The target was a bacterial cytidyltransferase-like domain-containing protein.

Target sequence: MRTVFTNGCFEILHAGHIALLREAARRGHRLVVGLNSDESVLLLKGVGHPLQPVEARKFALESIRYVDEVVVFDEMRVTRLLLELRPNVWVKGGDYTPETLNKSEVAAAKQVGAEIVIVPKVFNVHTSDIMHKLMLTV

Starting minibinder sequence: DELENLDMVMQQLRDILGADVVDTGSPDEVGRAYRAAMAGRGVTDADVDAIARVVRLYRRVKAEQQQQQ

This is the structural model for those sequences.
């Protein structure tokens, strides 16, 4: 059984998120999603985040046909989760390059033998762009 | 850097609420003050709890740094 891991804040699910999750699921048999807790998102993105509480974000992810399990974490990084879950594949979105990946997370992935895959962007959609467009309609 | 992000969040809270509220209030009081400042709009109990946790973490980190001096 091949386990795929991907992680993110998933504050407002959009087509780019769904495309990433579908591509991640195609890389194995079971997709586990690491979901930043409310504290973790606050630390990462600052005051005003997260845009939805973790319970709502988790419910939304669990409703997506490609997602088999959601694991909430409080850290800013998934280093511990990578070491504990030992996935076969770790998938990152297309905004990352090998050079911009966090060194601690990369080291953890290599230690457990996970293949690191950067998935190209299919839809050019970002939560910040959606928020900006919404603010223009006020 | 986790320390840089923690300092950033605390400064954002001070800019919104005033340093006195953020630096002298309990973690829960800071979270509730943030909800009040936003007129309650879209700020849930989960948001208040997350803010309280970050304030608590910040104070622990600063206390530990002061002990090393």
């Amino acid at each position: 059984m091949r386990t795929v891991f991907t992680n993110g804040c998933f504050e407002i699910l959009h087509a780019g998120h769904i495309a990433l999750l579908r591509e991640a699921a195609r890389r194995g048999h079971r997709l586990v999603v690491g979901l930043n807790s409310d504290e973790s998102v606050l630390l990462l993105k600052g005051v005003g985040h997260p845009l939805q509480p973790v319970e709502a974000r988790k419910f939304a992810l669990e409703s997506i046909r490609y997602v088999d399990e959601v694991v909430v974490f409080d850290e800013m990084r998934v280093t511990r989760l990578l070491l504990e879950l030992r996935p076969n594949v770790w998938v990152k979105g297309g905004d990352y390059t090998p050079e911009t990946l966090n060194k601690s997370e990369v080291a953890a992935a290599k230690q457990v033998g996970a293949e690191i895959v950067i998935v190209p962007k299919v839809f050019n959609v970002h939560t910040s762009d959606i928020m900006h467009k919404l603010m223009l309609t006020v | 850097d986790e320390l840089e992000n923690l300092d950033m969040v605390m400064q954002q809270l001070r800019d919104i609420l005033g340093a006195d509220v953020v630096d002298t209030g309990s973690p829960d009081e800071v979270g509730r003050a943030y909800r009040a400042a936003m007129a309650g709009r879209g700020v849930t109990d989960a948001d208040v709890d997350a803010i309280a946790r970050v304030v608590r973490l910040y104070r622990r980190v600063k206390a530990e740094q002061q002990q090393q001096q």

All structures and binding effects here, however plausible, were computed rather than measured.

## Candidate 1: L6F

Leu6, in the binder's first helix, rested against target Leu43. In the L6F variant, the predicted interaction with the target was roughly preserved. Phe6 still met Leu43, while binder Val9 gained contact with Leu43 and binder Val54 with target Glu39. Either hydrophobic side chain apparently served, and the starting design remained the reference.

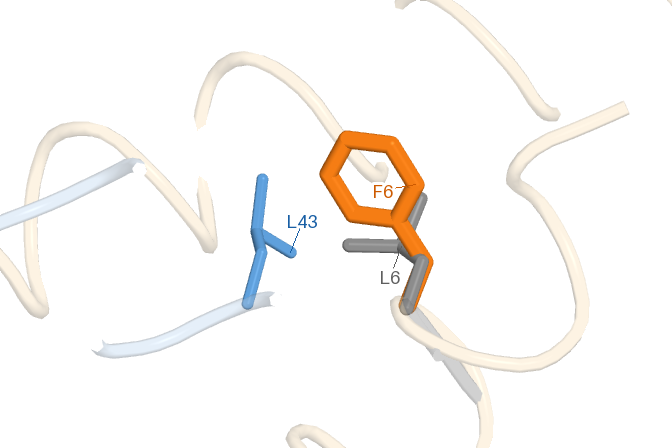
L6F beside target Leu43, with the old side chain in gray, the new one in orange and target residues in blue. The close-ups each come from a single predicted structure, whose polar contacts are dashed; a bond that most other predictions lack is treated as absent in the text.

## Candidate 2: A50M

Ala50, in the binder's fourth helix, touched target Asp38. For the A50M variant, predicted affinity fell relative to the reference. Met50 reached target Asp38, Glu39, Leu42 and Pro50, and binder Val9 gained target Leu43, but binder Val54 lost it. The longer side chain may have disturbed the neighboring fit despite its extra contacts.

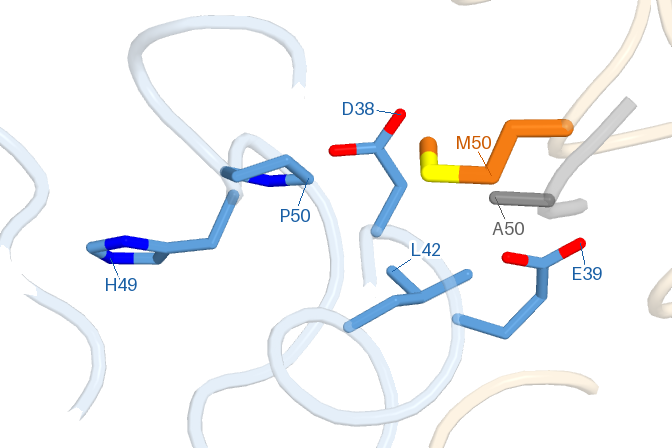
A50M with target Asp38, Glu39, Leu42, His49 and Pro50.

## Candidate 3: N5Y

Binder Asn5, in the first helix, hydrogen-bonded to the backbone of target Leu43 and lay against Met76. N5Y was predicted to impair binding severely. No reliable placement of the binder emerged. A bulky ring probably could not reproduce the small amide's hydrogen bond in the same space.

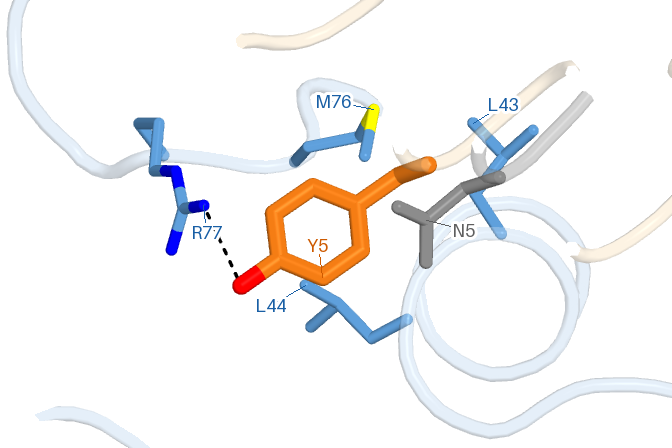
N5Y with target Leu43, Leu44, Met76 and Arg77.

## Candidate 4: N5W

N5W replaced the same binder asparagine, the partner of target Met76 and the Leu43 backbone. The variant was expected to lose much of its affinity. Its position on the target was again uncertain. Tryptophan can donate a hydrogen bond, but its size and geometry likely made it a poor substitute.

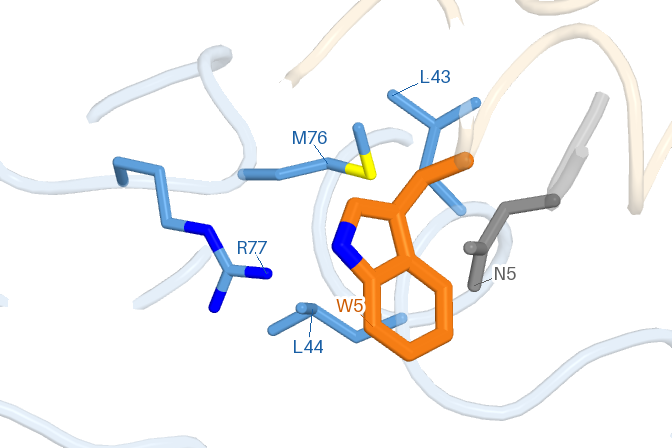
N5W with target Leu43, Leu44, Met76 and Arg77.

## Candidate 5: Q12D

Gln12, in the binder's first helix, touched target Val47 and hydrogen-bonded to that loop residue's backbone. In the computational screen, Q12D was predicted to weaken binding. Asp12 kept the contact but lost the bond, plausibly because aspartate is shorter and lacks glutamine's hydrogen-bond donor.

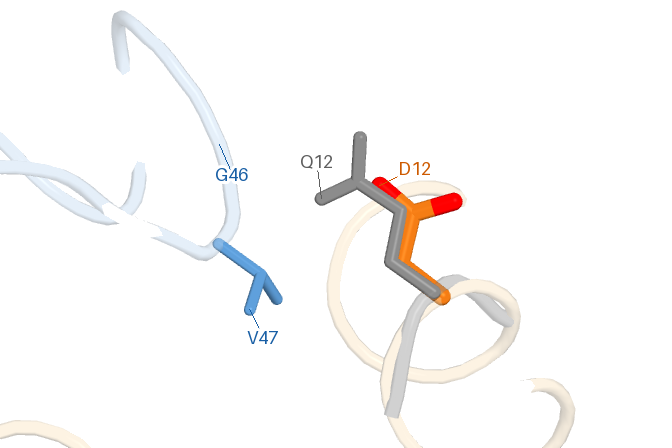
Q12D beside target Gly46 and Val47.

## Candidate 6: L13A

Binder Leu13, next along the helix, also leaned on target Val47. On a quick computational pass, L13A seemed to hurt binding badly. The model could not settle on a bound arrangement. Trimming leucine to a methyl group may have removed hydrophobic cover for Val47, support for the binder's fold, or both.

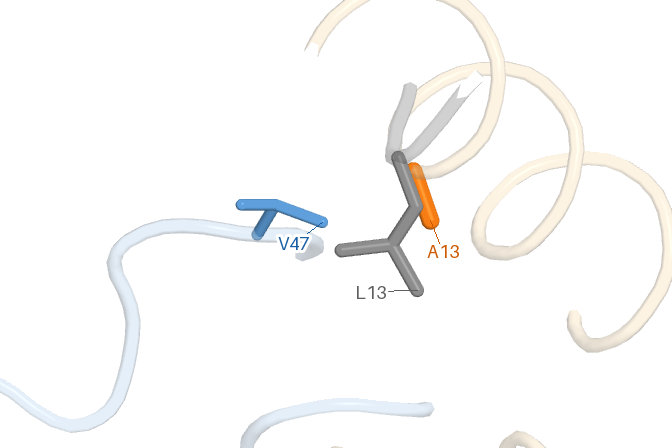
L13A beside target Val47.

## Candidate 7: A50G

A50G removed the binder methyl group that touched target Asp38. In this variant, the predicted interaction was greatly weakened. Gly50 only grazed target Leu42. Glycine leaves space unfilled and tends to destabilize helices. Together with the methionine result, this suggested a narrow size preference.

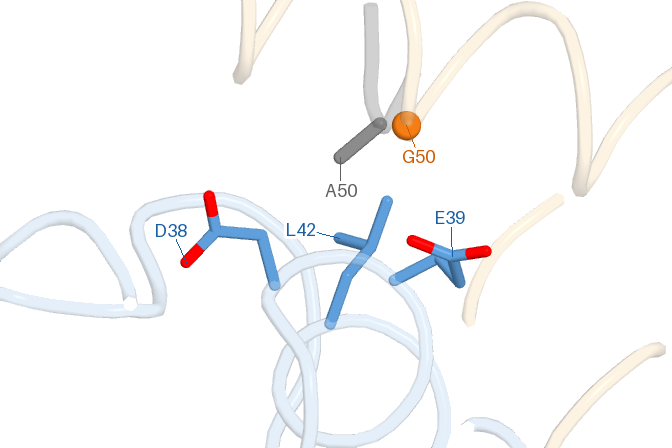
A50G with target Asp38, Glu39 and Leu42.

## Candidate 8: Y34K

Tyr34, in the binder's third helix, sat against target Val47. For the Y34K variant, computed affinity dropped below that of the reference. Lys34 still reached Val47, and binder Ile16 joined it there. A flexible, charged chain probably complemented the valine less well than tyrosine's ring had.

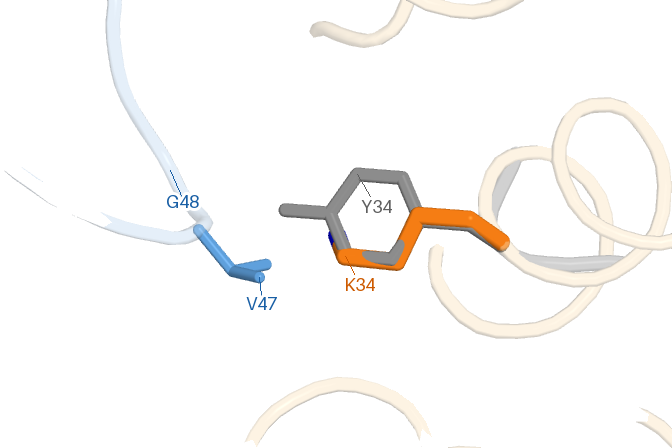
Y34K beside target Val47 and Gly48.

## Candidate 9: A50D

A50D put a carboxylate on the binder where alanine had touched target Asp38. The edit sharply impaired modelled binding. Asp50 lay close to Asp38, so repulsion between like charges likely compounded the cost of departing from alanine's size.

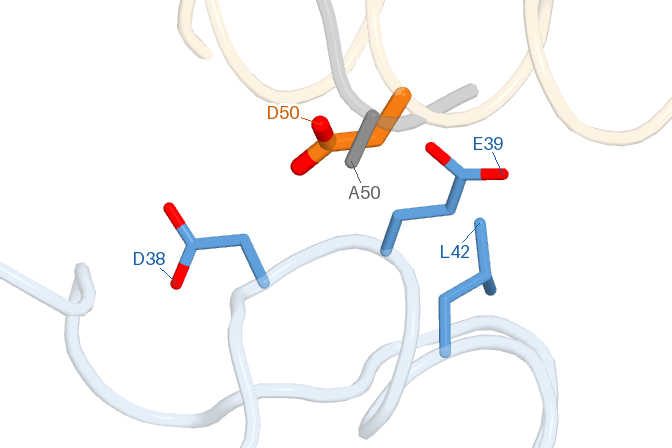
A50D with target Asp38, Glu39 and Leu42.

## Candidate 10: V9S

Val9, in the binder's first helix, nestled against target Leu42. The V9S variant was predicted to suffer a large loss of affinity. It yielded no trustworthy model of the complex. Small, polar serine presumably could not replace the hydrophobic surface that valine offered the leucine.

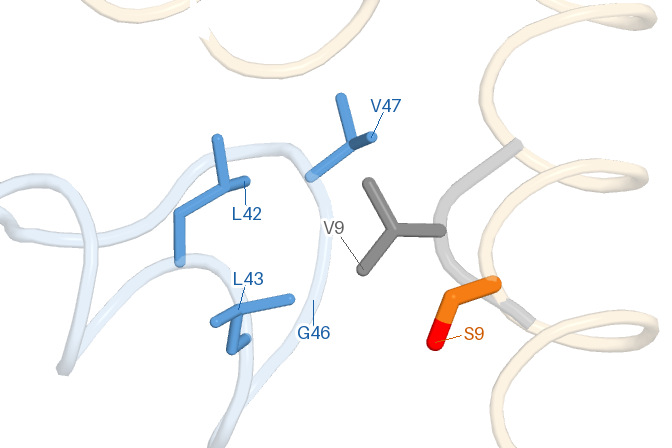
V9S, laid onto the earlier design's pose, with target Leu42, Leu43, Gly46 and Val47.

## Candidate 11: Y34R

Y34R exchanged the binder tyrosine beside target Val47 for arginine. The screen predicted weaker binding. As with lysine, the new residue touched Val47 and binder Ile16 gained a contact there. Arginine's flat but charged tip apparently could not match tyrosine's fit against a nonpolar partner.

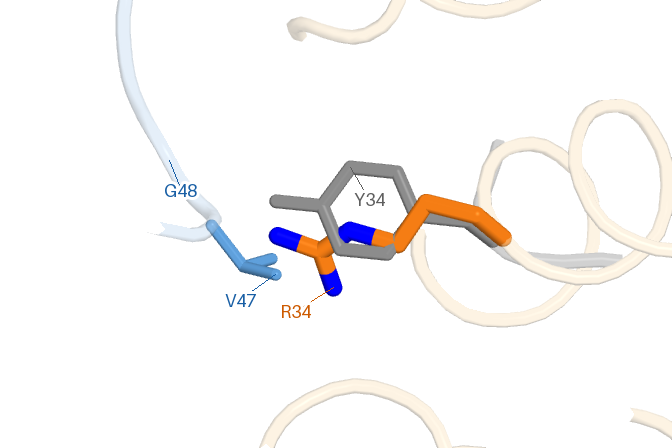
Y34R beside target Val47 and Gly48.

## Candidate 12: E2L

Glu2, near the start of the binder's first helix, lay against target Met76. At first look, E2L seemed to help binding in the model. Leu2 kept that contact, and binder Asp1 formed a salt bridge with target Arg77. Leucine likely suited the nonpolar methionine better than a carboxylate did, though the new bridge may also have contributed. This candidate became the reference.

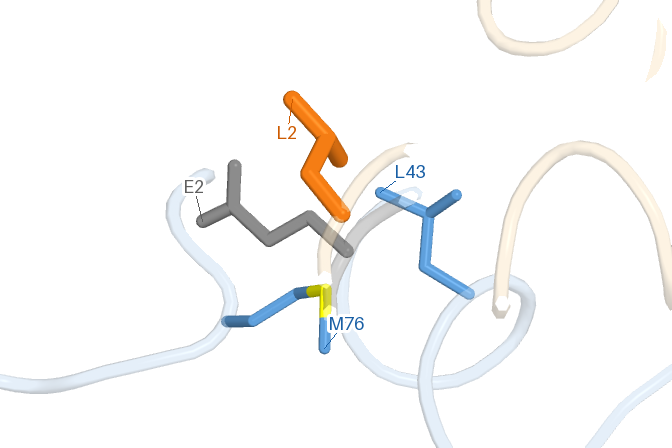
E2L with target Leu43 and Met76.

## Candidate 13: R53K

Arg53, in the binder's fourth helix, touched target Glu39. In the R53K variant, built on E2L, the predicted interaction was strengthened. Lys53 kept the contact and added a salt bridge to Glu39, which binder Ala50 and Val54 now also touched. Both side chains are positive, so the gain probably came from lysine placing its charge better and allowing a closer fit. E2L+R53K became the reference.

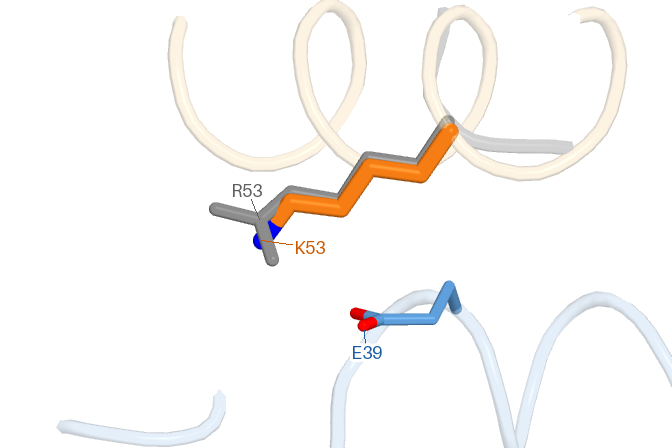
R53K beside target Glu39.

## Candidate 14: L2K

Binder Leu2 covered target Met76 in the reference. For the L2K variant, predicted affinity declined. Lys2 still touched Met76, so the contacts alone did not explain the drop. With leucine preferred over both glutamate and lysine, the site appeared to favor a nonpolar residue over either charge.

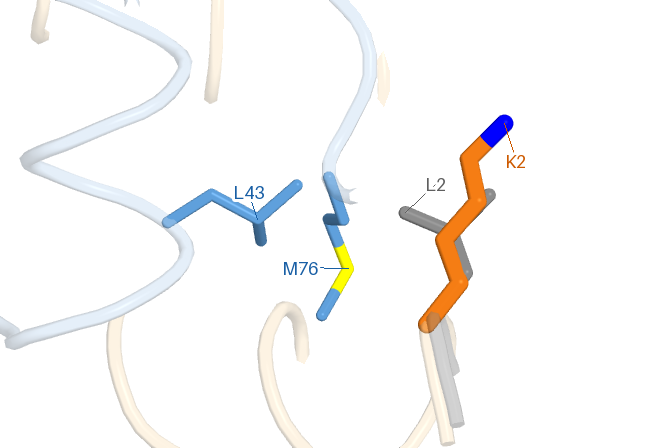
L2K with target Leu43 and Met76.

## Candidate 15: Y34W

Y34W enlarged the binder ring that met target Val47. The edit was computed to impair binding. Trp34 retained the contact, leaving no obvious cause. Since lysine and arginine had also fallen short, tyrosine's particular size and shape may have mattered more than aromatic character alone.

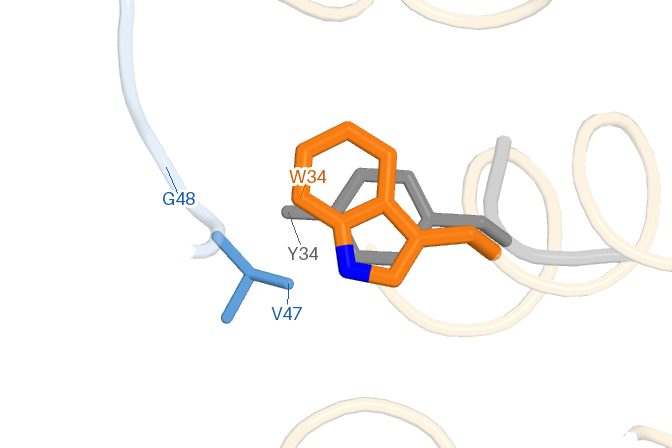
Y34W beside target Val47 and Gly48.

## Candidate 16: A50K

In the reference, binder Ala50 touched both target Asp38 and Glu39. The A50K variant was expected to lose a great deal of affinity. Lys50 met Asp38 and Leu42 without forming a salt bridge, and both it and binder Val54 lost touch with Glu39. Even beside acidic residues, a positive charge apparently could not offset a poor fit in a space suited to alanine.

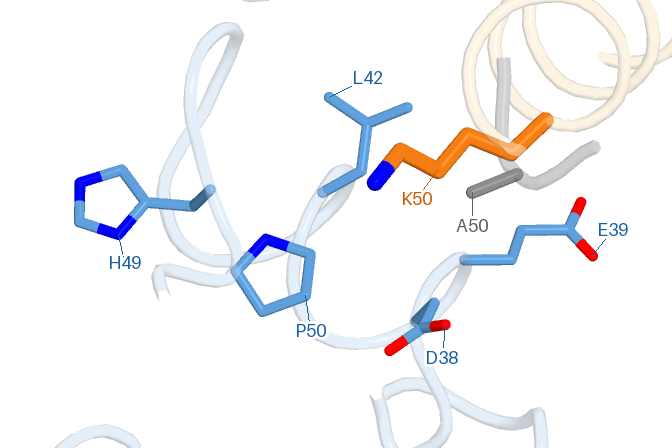
A50K with target Asp38, Glu39, Leu42, His49 and Pro50.

## Candidate 17: K53E

Binder Lys53 lay against target Glu39 and formed a salt bridge with it. In the screen, K53E was predicted to weaken binding greatly. Glu53 made only marginal contact with Glu39. Reversing the charge removed the bridge and probably introduced repulsion, consistent with both basic residues having fared better here.

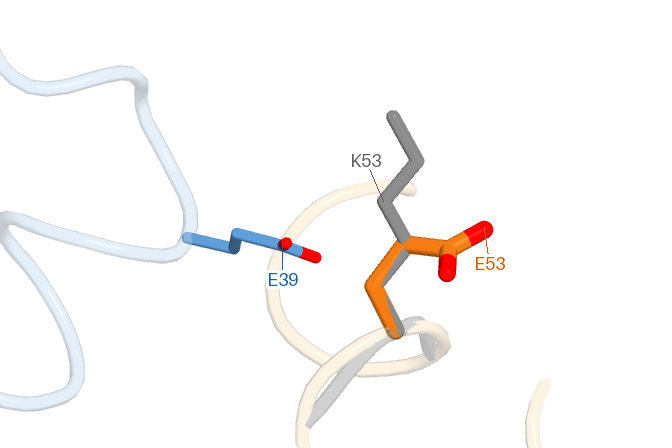
K53E beside target Glu39.

## The resulting design

The best design was E2L+R53K, with far better predicted binding than the start and a confidently modelled interface. The bridge between binder Asp1 and target Arg77, seen with E2L alone, was not among its contacts.

Final sequence: DLLENLDMVMQQLRDILGADVVDTGSPDEVGRAYRAAMAGRGVTDADVDAIAKVVRLYRRVKAEQQQQQ

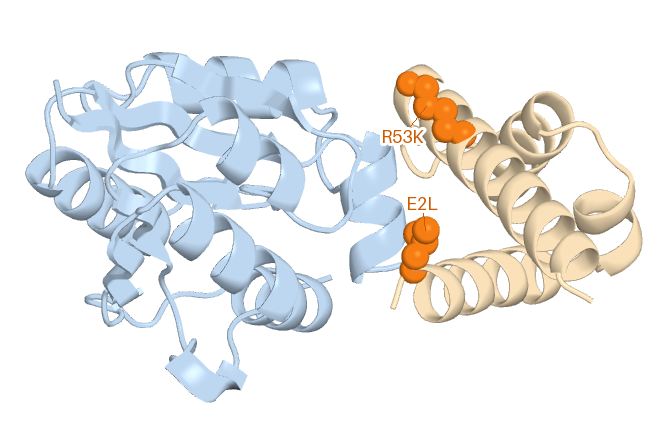
The final complex, with the target in pale blue, the binder in pale orange and the side chains that differ from the start as orange spheres.

## What the predictions favored

The predictions favored hydrophobic binder residues against the target's nonpolar ones: Leu2 on Met76, leucine or phenylalanine at position 6 on Leu43, Val9 on Leu42, and Leu13 and Tyr34 on Val47. Binder Val54 also met Leu42 and Leu43 but was never varied. The amides of binder Asn5 and Gln12 supplied hydrogen bonds to the target backbone at Leu43 and Val47. At the target's acidic Asp38 and Glu39, the preferred binder residues were a compact alanine at position 50 and a salt-bridging lysine at 53.

On the binder, the predictions argued against charge at positions 2 and 34, large rings at 5, aspartate at 12 and tryptophan at 34. The heaviest predicted losses came from those rings at 5, serine at 9, alanine at 13, glutamate at 53, and glycine or a charged residue at 50, where even methionine's added contacts did not pay.